# Nanobody design against an Arcobacter YdhG-like protein

The target was a YdhG-like domain-containing protein from an unclassified Arcobacter, possibly a single domain of it: MQYDIDINGPYKELFLYVRELLISFEDMSEKRTSHITSFHCEGSGICYIKTHDTGLTIAMFKGAYLKDEHTLFSGLGKTIRHMYMANKKDIKKDILLEYFQNAIVYNIEKEEKKLMAKLYKKNKVSY

The starting binder was a 121-residue nanobody (VHH): EVQLVESGGGLVQAGGSLRLSCAASGRDFEEYIMGWFRQAPGKERTFVARITRRGLSTYYADSVKGRFTISRDNAKNTVYLQMNSLKPEDTAIYYCAASILTYSGGKQYYWGQGTQVTVSS

A model of the two together, with the target as the first chain:
Amino acid sequence: MQYDIDINGPYKELFLYVRELLISFEDMSEKRTSHITSFHCEGSGICYIKTHDTGLTIAMFKGAYLKDEHTLFSGLGKTIRHMYMANKKDIKKDILLEYFQNAIVYNIEKEEKKLMAKLYKKNKVSY
Amino acid sequence: EVQLVESGGGLVQAGGSLRLSCAASGRDFEEYIMGWFRQAPGKERTFVARITRRGLSTYYADSVKGRFTISRDNAKNTVYLQMNSLKPEDTAIYYCAASILTYSGGKQYYWGQGTQVTVSS
Repeated sequence: MQYDIDINGPYKELFLYVRELLISFEDMSEKRTSHITSFHCEGSGICYIKTHDTGLTIAMFKGAYLKDEHTLFSGLGKTIRHMYMANKKDIKKDILLEYFQNAIVYNIEKEEKKLMAKLYKKNKVSY
Repeated sequence: EVQLVESGGGLVQAGGSLRLSCAASGRDFEEYIMGWFRQAPGKERTFVARITRRGLSTYYADSVKGRFTISRDNAKNTVYLQMNSLKPEDTAIYYCAASILTYSGGKQYYWGQGTQVTVSS
């Protein structure tokens, strides 16, 4: 599992620190694969985290749709945006929590728009 | 399954406050994620606030953040929405919602009848 590489490497303390912030959200679940450690809120993807030779990457699955008020996102992918940390001081705790919470709210609102649209079409209910 | 009844709506002047309550009946209230939605005249129903089962996490739409507070009392089977600094744009029918994951991995939603909030300028 990639998790075992991350907790035995030079950035294990940073990895575990960010992991603890993510699991502090009550409904957050963790999935471990050979490639990544990912986090989901009620089955909706939030991010994955992974260490490498110069630090930790936090990959926000829906980053292209999120506000980046602190200019932390990088990447050119269709939906995914990345944040990078070499130490805990690179991004303040409250800013990390804000970004994670924004991703959770985005998924809540997207799911609820889909639910309302489905009910609207089926029943032709209007205001 | 669960049944939801909202109360506490009414007419209030801009800048004022209201507290909405949602009484739940049925079993296992603590297994439900609770939320508030609202529907303004001629608009679709939209998310306002959500609170997790044990109340350890809360989430808000940008338009109400800092003004509204969701809370729950699992001993009383009740969820609350404290609404402060009310604006005319907050005028809507407010609905309580409960959700729970089903065995098949889907979500089951339950809705109250709604309570009217009218904010005059």

The site combined acidic target loops, bearing E26, D27 and E42, with a helical surface that included I104, V105, I108, L115 and M116. The binder's CDR2 ran along the F25–D27 loop and laid Y59 against the helix. Framework residues F37, R45, F47 and W111 covered more of the helical surface, while CDR3 reached target E42, E111 and L115.

All structures and binding effects here came from computation, not experiment. Residues are numbered sequentially along each chain, not by an antibody scheme. Mutations are always in the binder, and each variant was built on and compared with the running best.

## G55S, Y59F and Y109R

With G55S, Y59F and Y109R, predicted binding was greatly reduced. In the starting design, G55 in CDR2 had grazed target E26, and Y59 had rested against target F25, Q101, I104, V105 and I108. Y109 in CDR3 had hydrogen-bonded to target E111 and touched L115. The variant could not be placed reliably, so its contacts offered no explanation, and the starting design stayed.

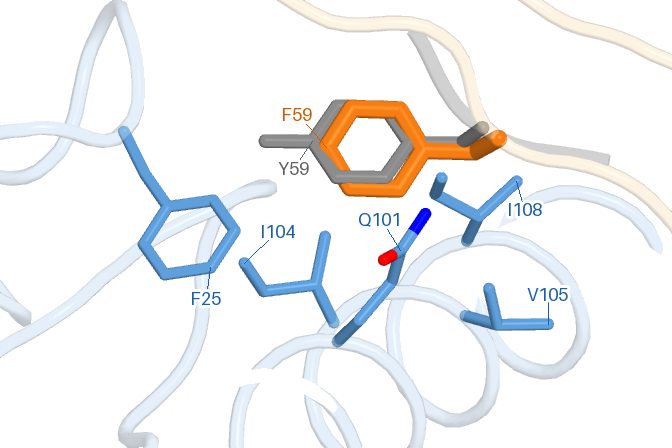
Y59F beside target F25, Q101, I104, V105 and I108, with the old side chain gray, the new one orange and target residues blue. The close-ups each come from a single predicted structure, whose polar contacts are dashed; the text follows the consensus of the predictions, so the two can differ.

## L56K and S57N

L56K and S57N, both in CDR2, improved predicted binding. K56 kept leucine's contact and backbone hydrogen bond with target E26, and added a hydrogen bond to the backbone of S24. N57 preserved serine's bond to the E26 backbone and also touched F25. Binder I33 lost its packing against target E42. Polar side chains able to reach the loop's exposed backbone probably suited it, though neither mutation was tested alone. Both entered the running best.

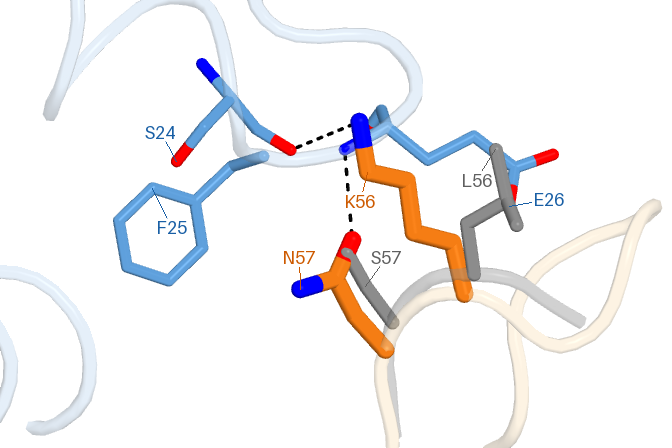
L56K and S57N beside target S24, F25 and E26.

## R54H and Y109H

The variant carrying R54H and Y109H was predicted to bind better. In CDR2, H54 replaced arginine's salt bridge to target E26 with a hydrogen bond, keeping the backbone bond and packing. H109 reproduced tyrosine's hydrogen bond to target E111 and its contact with L115. The compact, polar rings may have fitted more closely, but the contacts did not clearly explain the gain. Both histidines were carried forward.

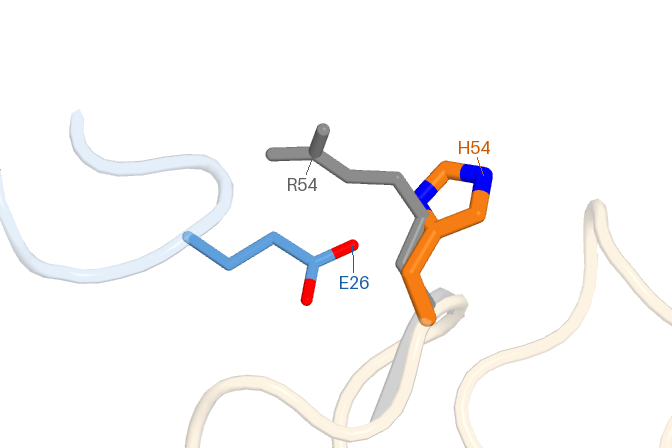
R54H beside target E26.

## I33D, Q108E and H109Y

Predicted binding fell with I33D, Q108E and H109Y. In CDR1, D33 put a negative charge near target D27 and E42, which isoleucine had only grazed. Y109 still touched target L115 but lacked histidine's hydrogen bond to E111. Position 108 in CDR3 made no lasting contact before or after. Elsewhere, binder K56 lost its backbone bond to target E26. The lost bonds or the added negative charge could have contributed, and the mutations were dropped.

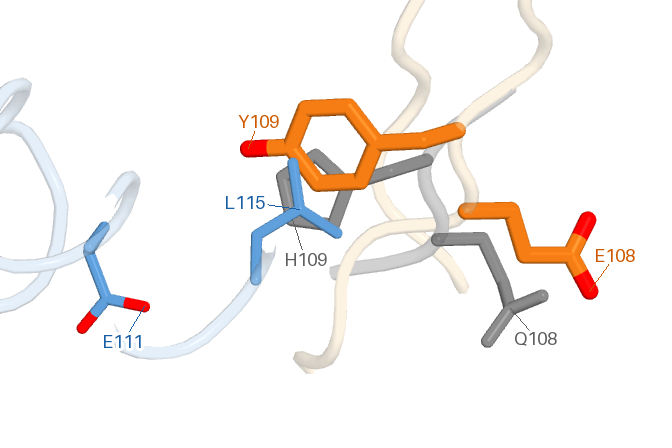
H109Y and Q108E, with target E111 and L115.

## E31D, K107R and H109Y

Combining E31D, K107R and H109Y also reduced predicted binding. Position 31 in CDR1 stayed clear of the target. In CDR3, K107 had formed a salt bridge with target E42, whereas R107 only brushed it in this model. Y109 lay against target E111 and L115, again without the hydrogen bond. Weaker polar pairing from CDR3 was a plausible cause, and the running best stood.

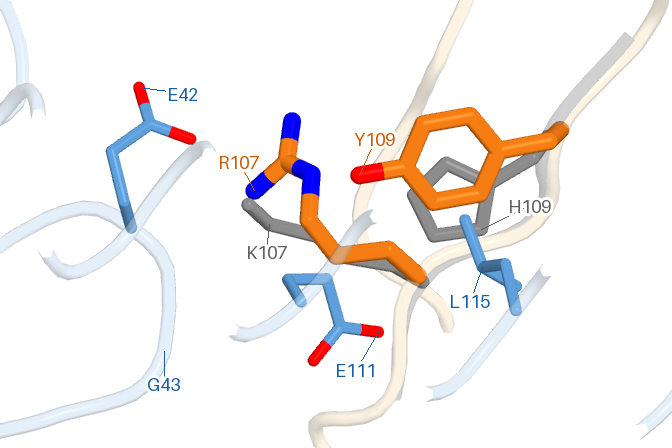
H109Y and K107R beside target E42, E111 and L115.

## I33L, R50K and T52A

I33L, R50K and T52A gave a variant predicted to bind much worse. L33 gained contact with target D27, and K50 in CDR2 kept arginine's salt bridge to E42 and its contact with I108. A52, lacking threonine's hydroxyl, lost the hydrogen bond to target E26. Binder H54 and K56 also lost hydrogen bonds to that loop, although R53 gained a salt bridge to E26. This suggested a disturbed CDR2 network, and nothing was kept.

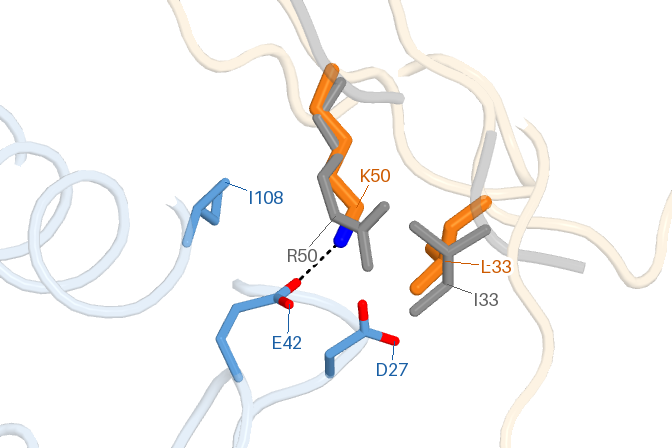
R50K and I33L beside target D27, E42 and I108.

## G55S and K107R

G55S with K107R left predicted binding essentially unchanged. Like glycine, S55 only grazed target E26, and this time R107 preserved the salt bridge to E42. Either basic residue could evidently serve at 107, and serine appeared tolerable at 55. The running best was retained.

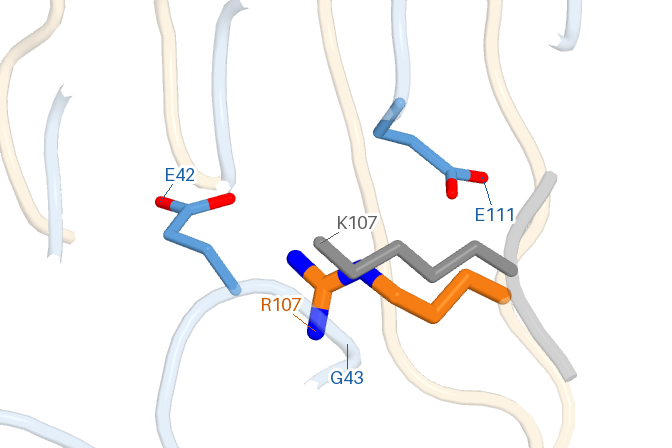
K107R beside target E42, G43 and E111.

## R50Q, Y59F and K107R

Predicted binding was again about unchanged with R50Q, Y59F and K107R, which were not adopted. Q50 traded the salt bridge to target E42 for a hydrogen bond and still touched I108, while R107 maintained its own bridge to E42. F59 covered the same largely hydrophobic patch as tyrosine, suggesting that the ring mattered more than the hydroxyl.

With G55S and Y59F each tolerated in these later backgrounds, Y109R became the likeliest cause of the first variant's loss.

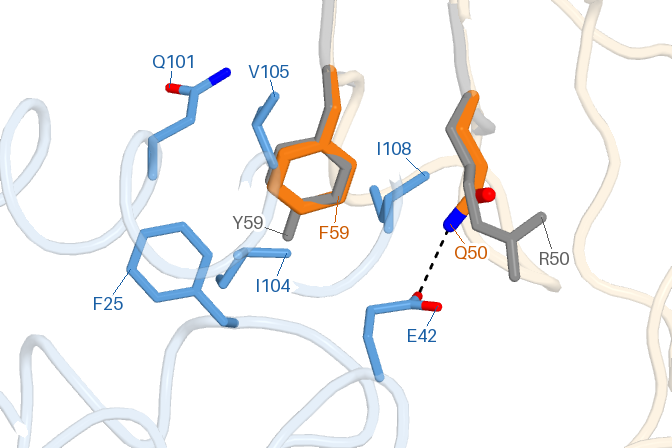
Y59F and R50Q beside target F25, E42, Q101, I104, V105 and I108.

## G55F and N57D

G55F and N57D sharply reduced predicted binding and were discarded. No dependable model of the complex emerged, so any explanation is tentative. N57 had touched target F25 and hydrogen-bonded to the E26 backbone. Aspartate cannot normally donate a hydrogen bond and would bring negative charge to an acidic loop. Phenylalanine at 55 might also have distorted the CDR2 turn.

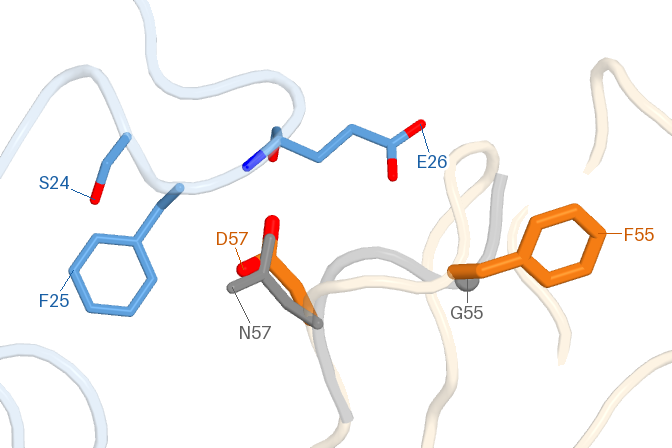
N57D and G55F laid onto the earlier design's pose, beside target S24, F25 and E26.

## K56S and Y59V

A variant with K56S and Y59V was predicted to bind far worse, and its position on the target was uncertain. Serine was probably too short to reproduce the bond from K56 to the target S24 backbone. Valine would cover much less of the patch around target I104, V105 and I108 than the aromatic ring had. The two effects could not be separated, and neither mutation was kept.

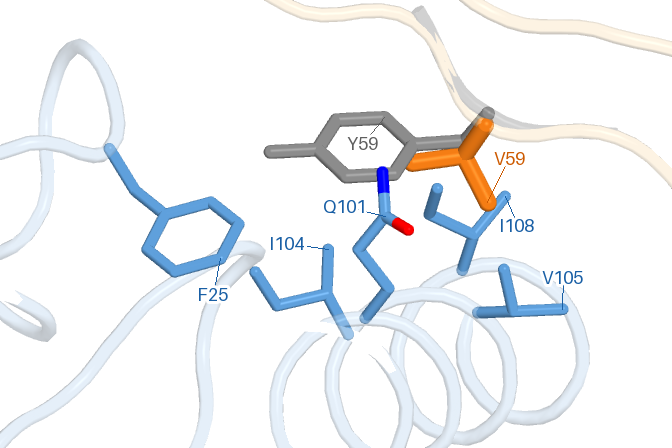
Y59V laid onto the earlier design's pose, beside target F25, Q101, I104, V105 and I108.

## R50A and H54Q

R50A and H54Q lowered predicted binding. A50 gave up the salt bridge to target E42 and scarcely reached I108. Q54 kept the backbone bond and packing with target E26 but lost histidine's side-chain hydrogen bond, while binder R53 gained a backbone bond to E26. Since glutamine had been tolerated at 50, reach and polarity may have mattered more there than charge. The running best remained in place.

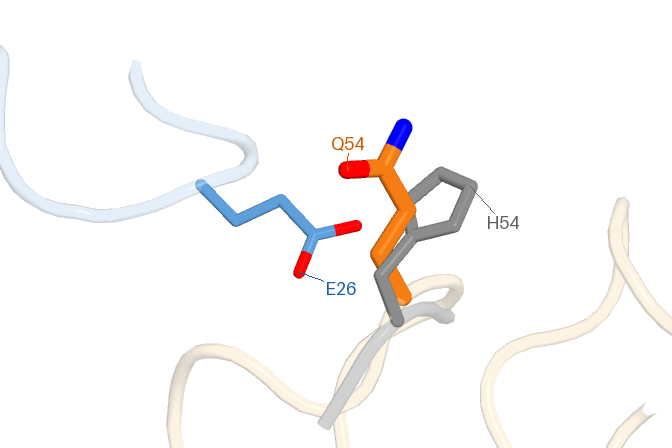
H54Q beside target E26.

## T52S, G55R and T58I

Predicted binding dropped steeply with T52S, G55R and T58I, all in CDR2, and the set was rejected. The local contacts did not explain it: S52 still hydrogen-bonded to target E26, and positions 55 and 58 remained marginal against E26 and Q101, respectively. However, binder K56 lost its hydrogen bonds to target S24 and E26, hinting that CDR2 had shifted. Binder W111 gained contact with target L119, apparently without compensating.

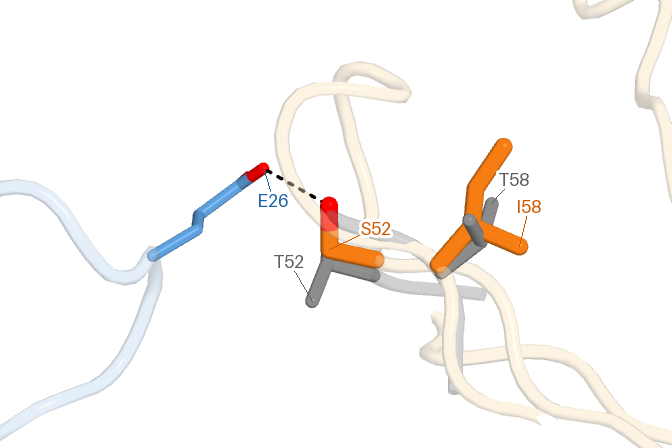
T52S and T58I, with target E26.

## K56H and Y59L

With K56H and Y59L, the binder was predicted to bind much worse and found no reliable placement. Histidine may have lacked lysine's reach toward target S24. Leucine, though hydrophobic, offered no flat ring for the helical patch. As with K56S and Y59V, both positions had changed together, so either could have been responsible. The running best was unaltered.

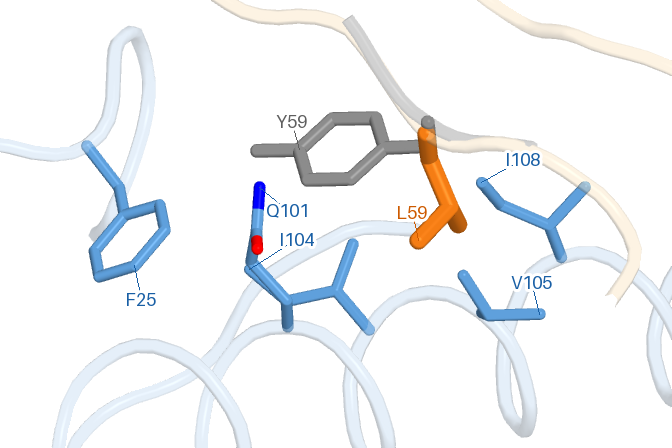
Y59L laid onto the earlier design's pose, beside target F25, Q101, I104, V105 and I108.

## D28G, I33D and K107R

D28G, I33D and K107R together improved predicted binding and became part of the running best. Position 28 in CDR1 made no lasting contact either way, D33 again sat near the like-charged target D27 and E42, and R107 kept the salt bridge to E42.

The gains appeared elsewhere. Binder R50 added a salt bridge to target E112, and H109 now hydrogen-bonded to E112 instead of E111, while binder F47 lost contact with target V105 and E109. The interface may have settled differently, but no single mutation could be credited. The result also suggested that I33D alone did not account for the earlier loss.

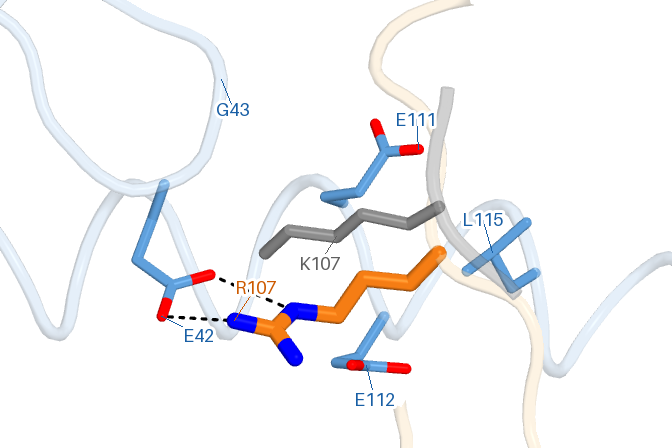
K107R beside target E42, E111, E112 and L115.

## E31K, H54R and H109Y

Predicted binding was reduced by E31K, H54R and H109Y, so none was retained. K31, like glutamate, stayed away from the target. R54 restored the salt bridge to target E26 in place of histidine's hydrogen bond. Y109 touched target L115 but lost the bond to E112. Every variant containing H109Y had now fared worse and lost that position's hydrogen bond, which pointed toward histidine without isolating its effect.

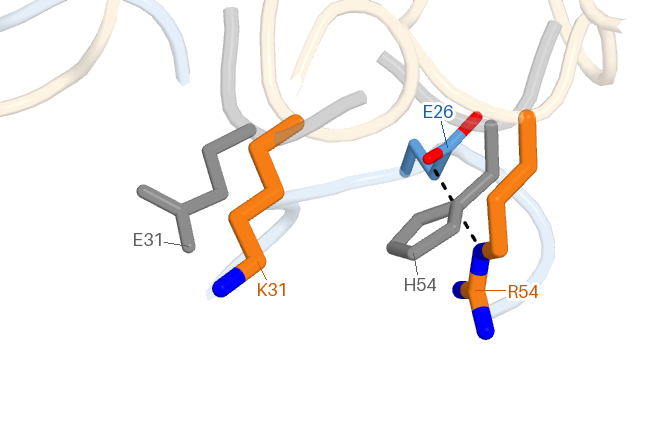
H54R and E31K, with target E26.

## R50V, T52A and N57Q

R50V, T52A and N57Q caused a large fall in predicted binding and were not kept. The complex could not be modelled with confidence. Valine could not replace the salt bridges from R50 to target E42 and E112, and alanine removed the hydroxyl that had bonded to E26. The longer glutamine may also have misaligned the bond from position 57 to the E26 backbone.

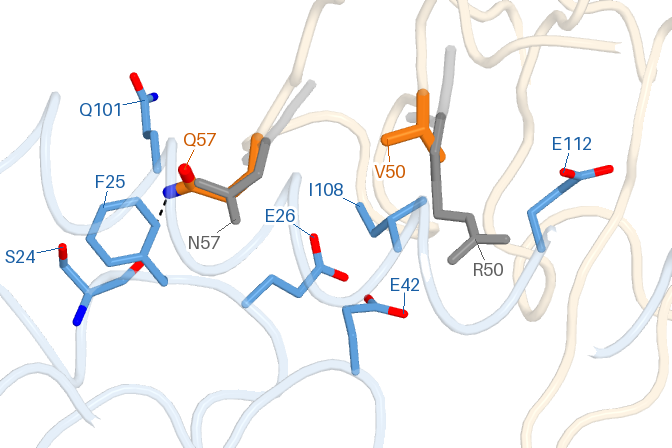
N57Q and R50V beside target S24, F25, E26, E42, Q101, I108 and E112.

## The resulting design

The best design overall carried D28G, I33D, R54H, L56K, S57N, K107R and Y109H, and was predicted to bind far better than the start, with a confidently modelled interface.

Its sequence was: EVQLVESGGGLVQAGGSLRLSCAASGRGFEEYDMGWFRQAPGKERTFVARITRHGKNTYYADSVKGRFTISRDNAKNTVYLQMNSLKPEDTAIYYCAASILTYSGGRQHYWGQGTQVTVSS

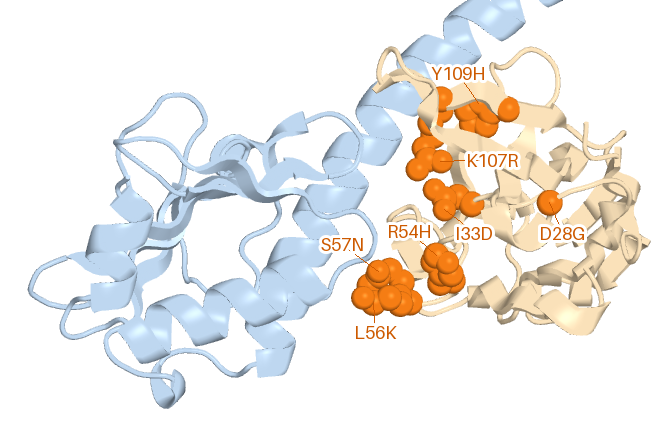
The whole final complex, with the target pale blue, the binder pale orange and side chains that differ from the start as orange spheres.

## What this target wants

The predictions favored a polar CDR2 fitted to the target's S24–D27 loop. Binder T52, H54, K56 and N57 supplied hydrogen bonds, and R53 paired with target D27. Binder position 59 appeared to need an aromatic ring against target I104, V105 and I108. Framework F37, F47, R45 and W111 covered the helical surface from I108 to L119, although none was varied.

Toward target E42 and E112, the models favored a long polar side chain at binder position 50, arginine or lysine at 107, and histidine at 109. More positive charge was not automatically better, as the variants with arginine at 54, 55 or 109 suggested.

The changes to avoid were those that accompanied predicted losses: replacing T52, K56 or N57, putting bulky residues at 55, using small nonpolar residues at 50, and removing the ring at 59. Every variant combined mutations, so these preferences remain inferences.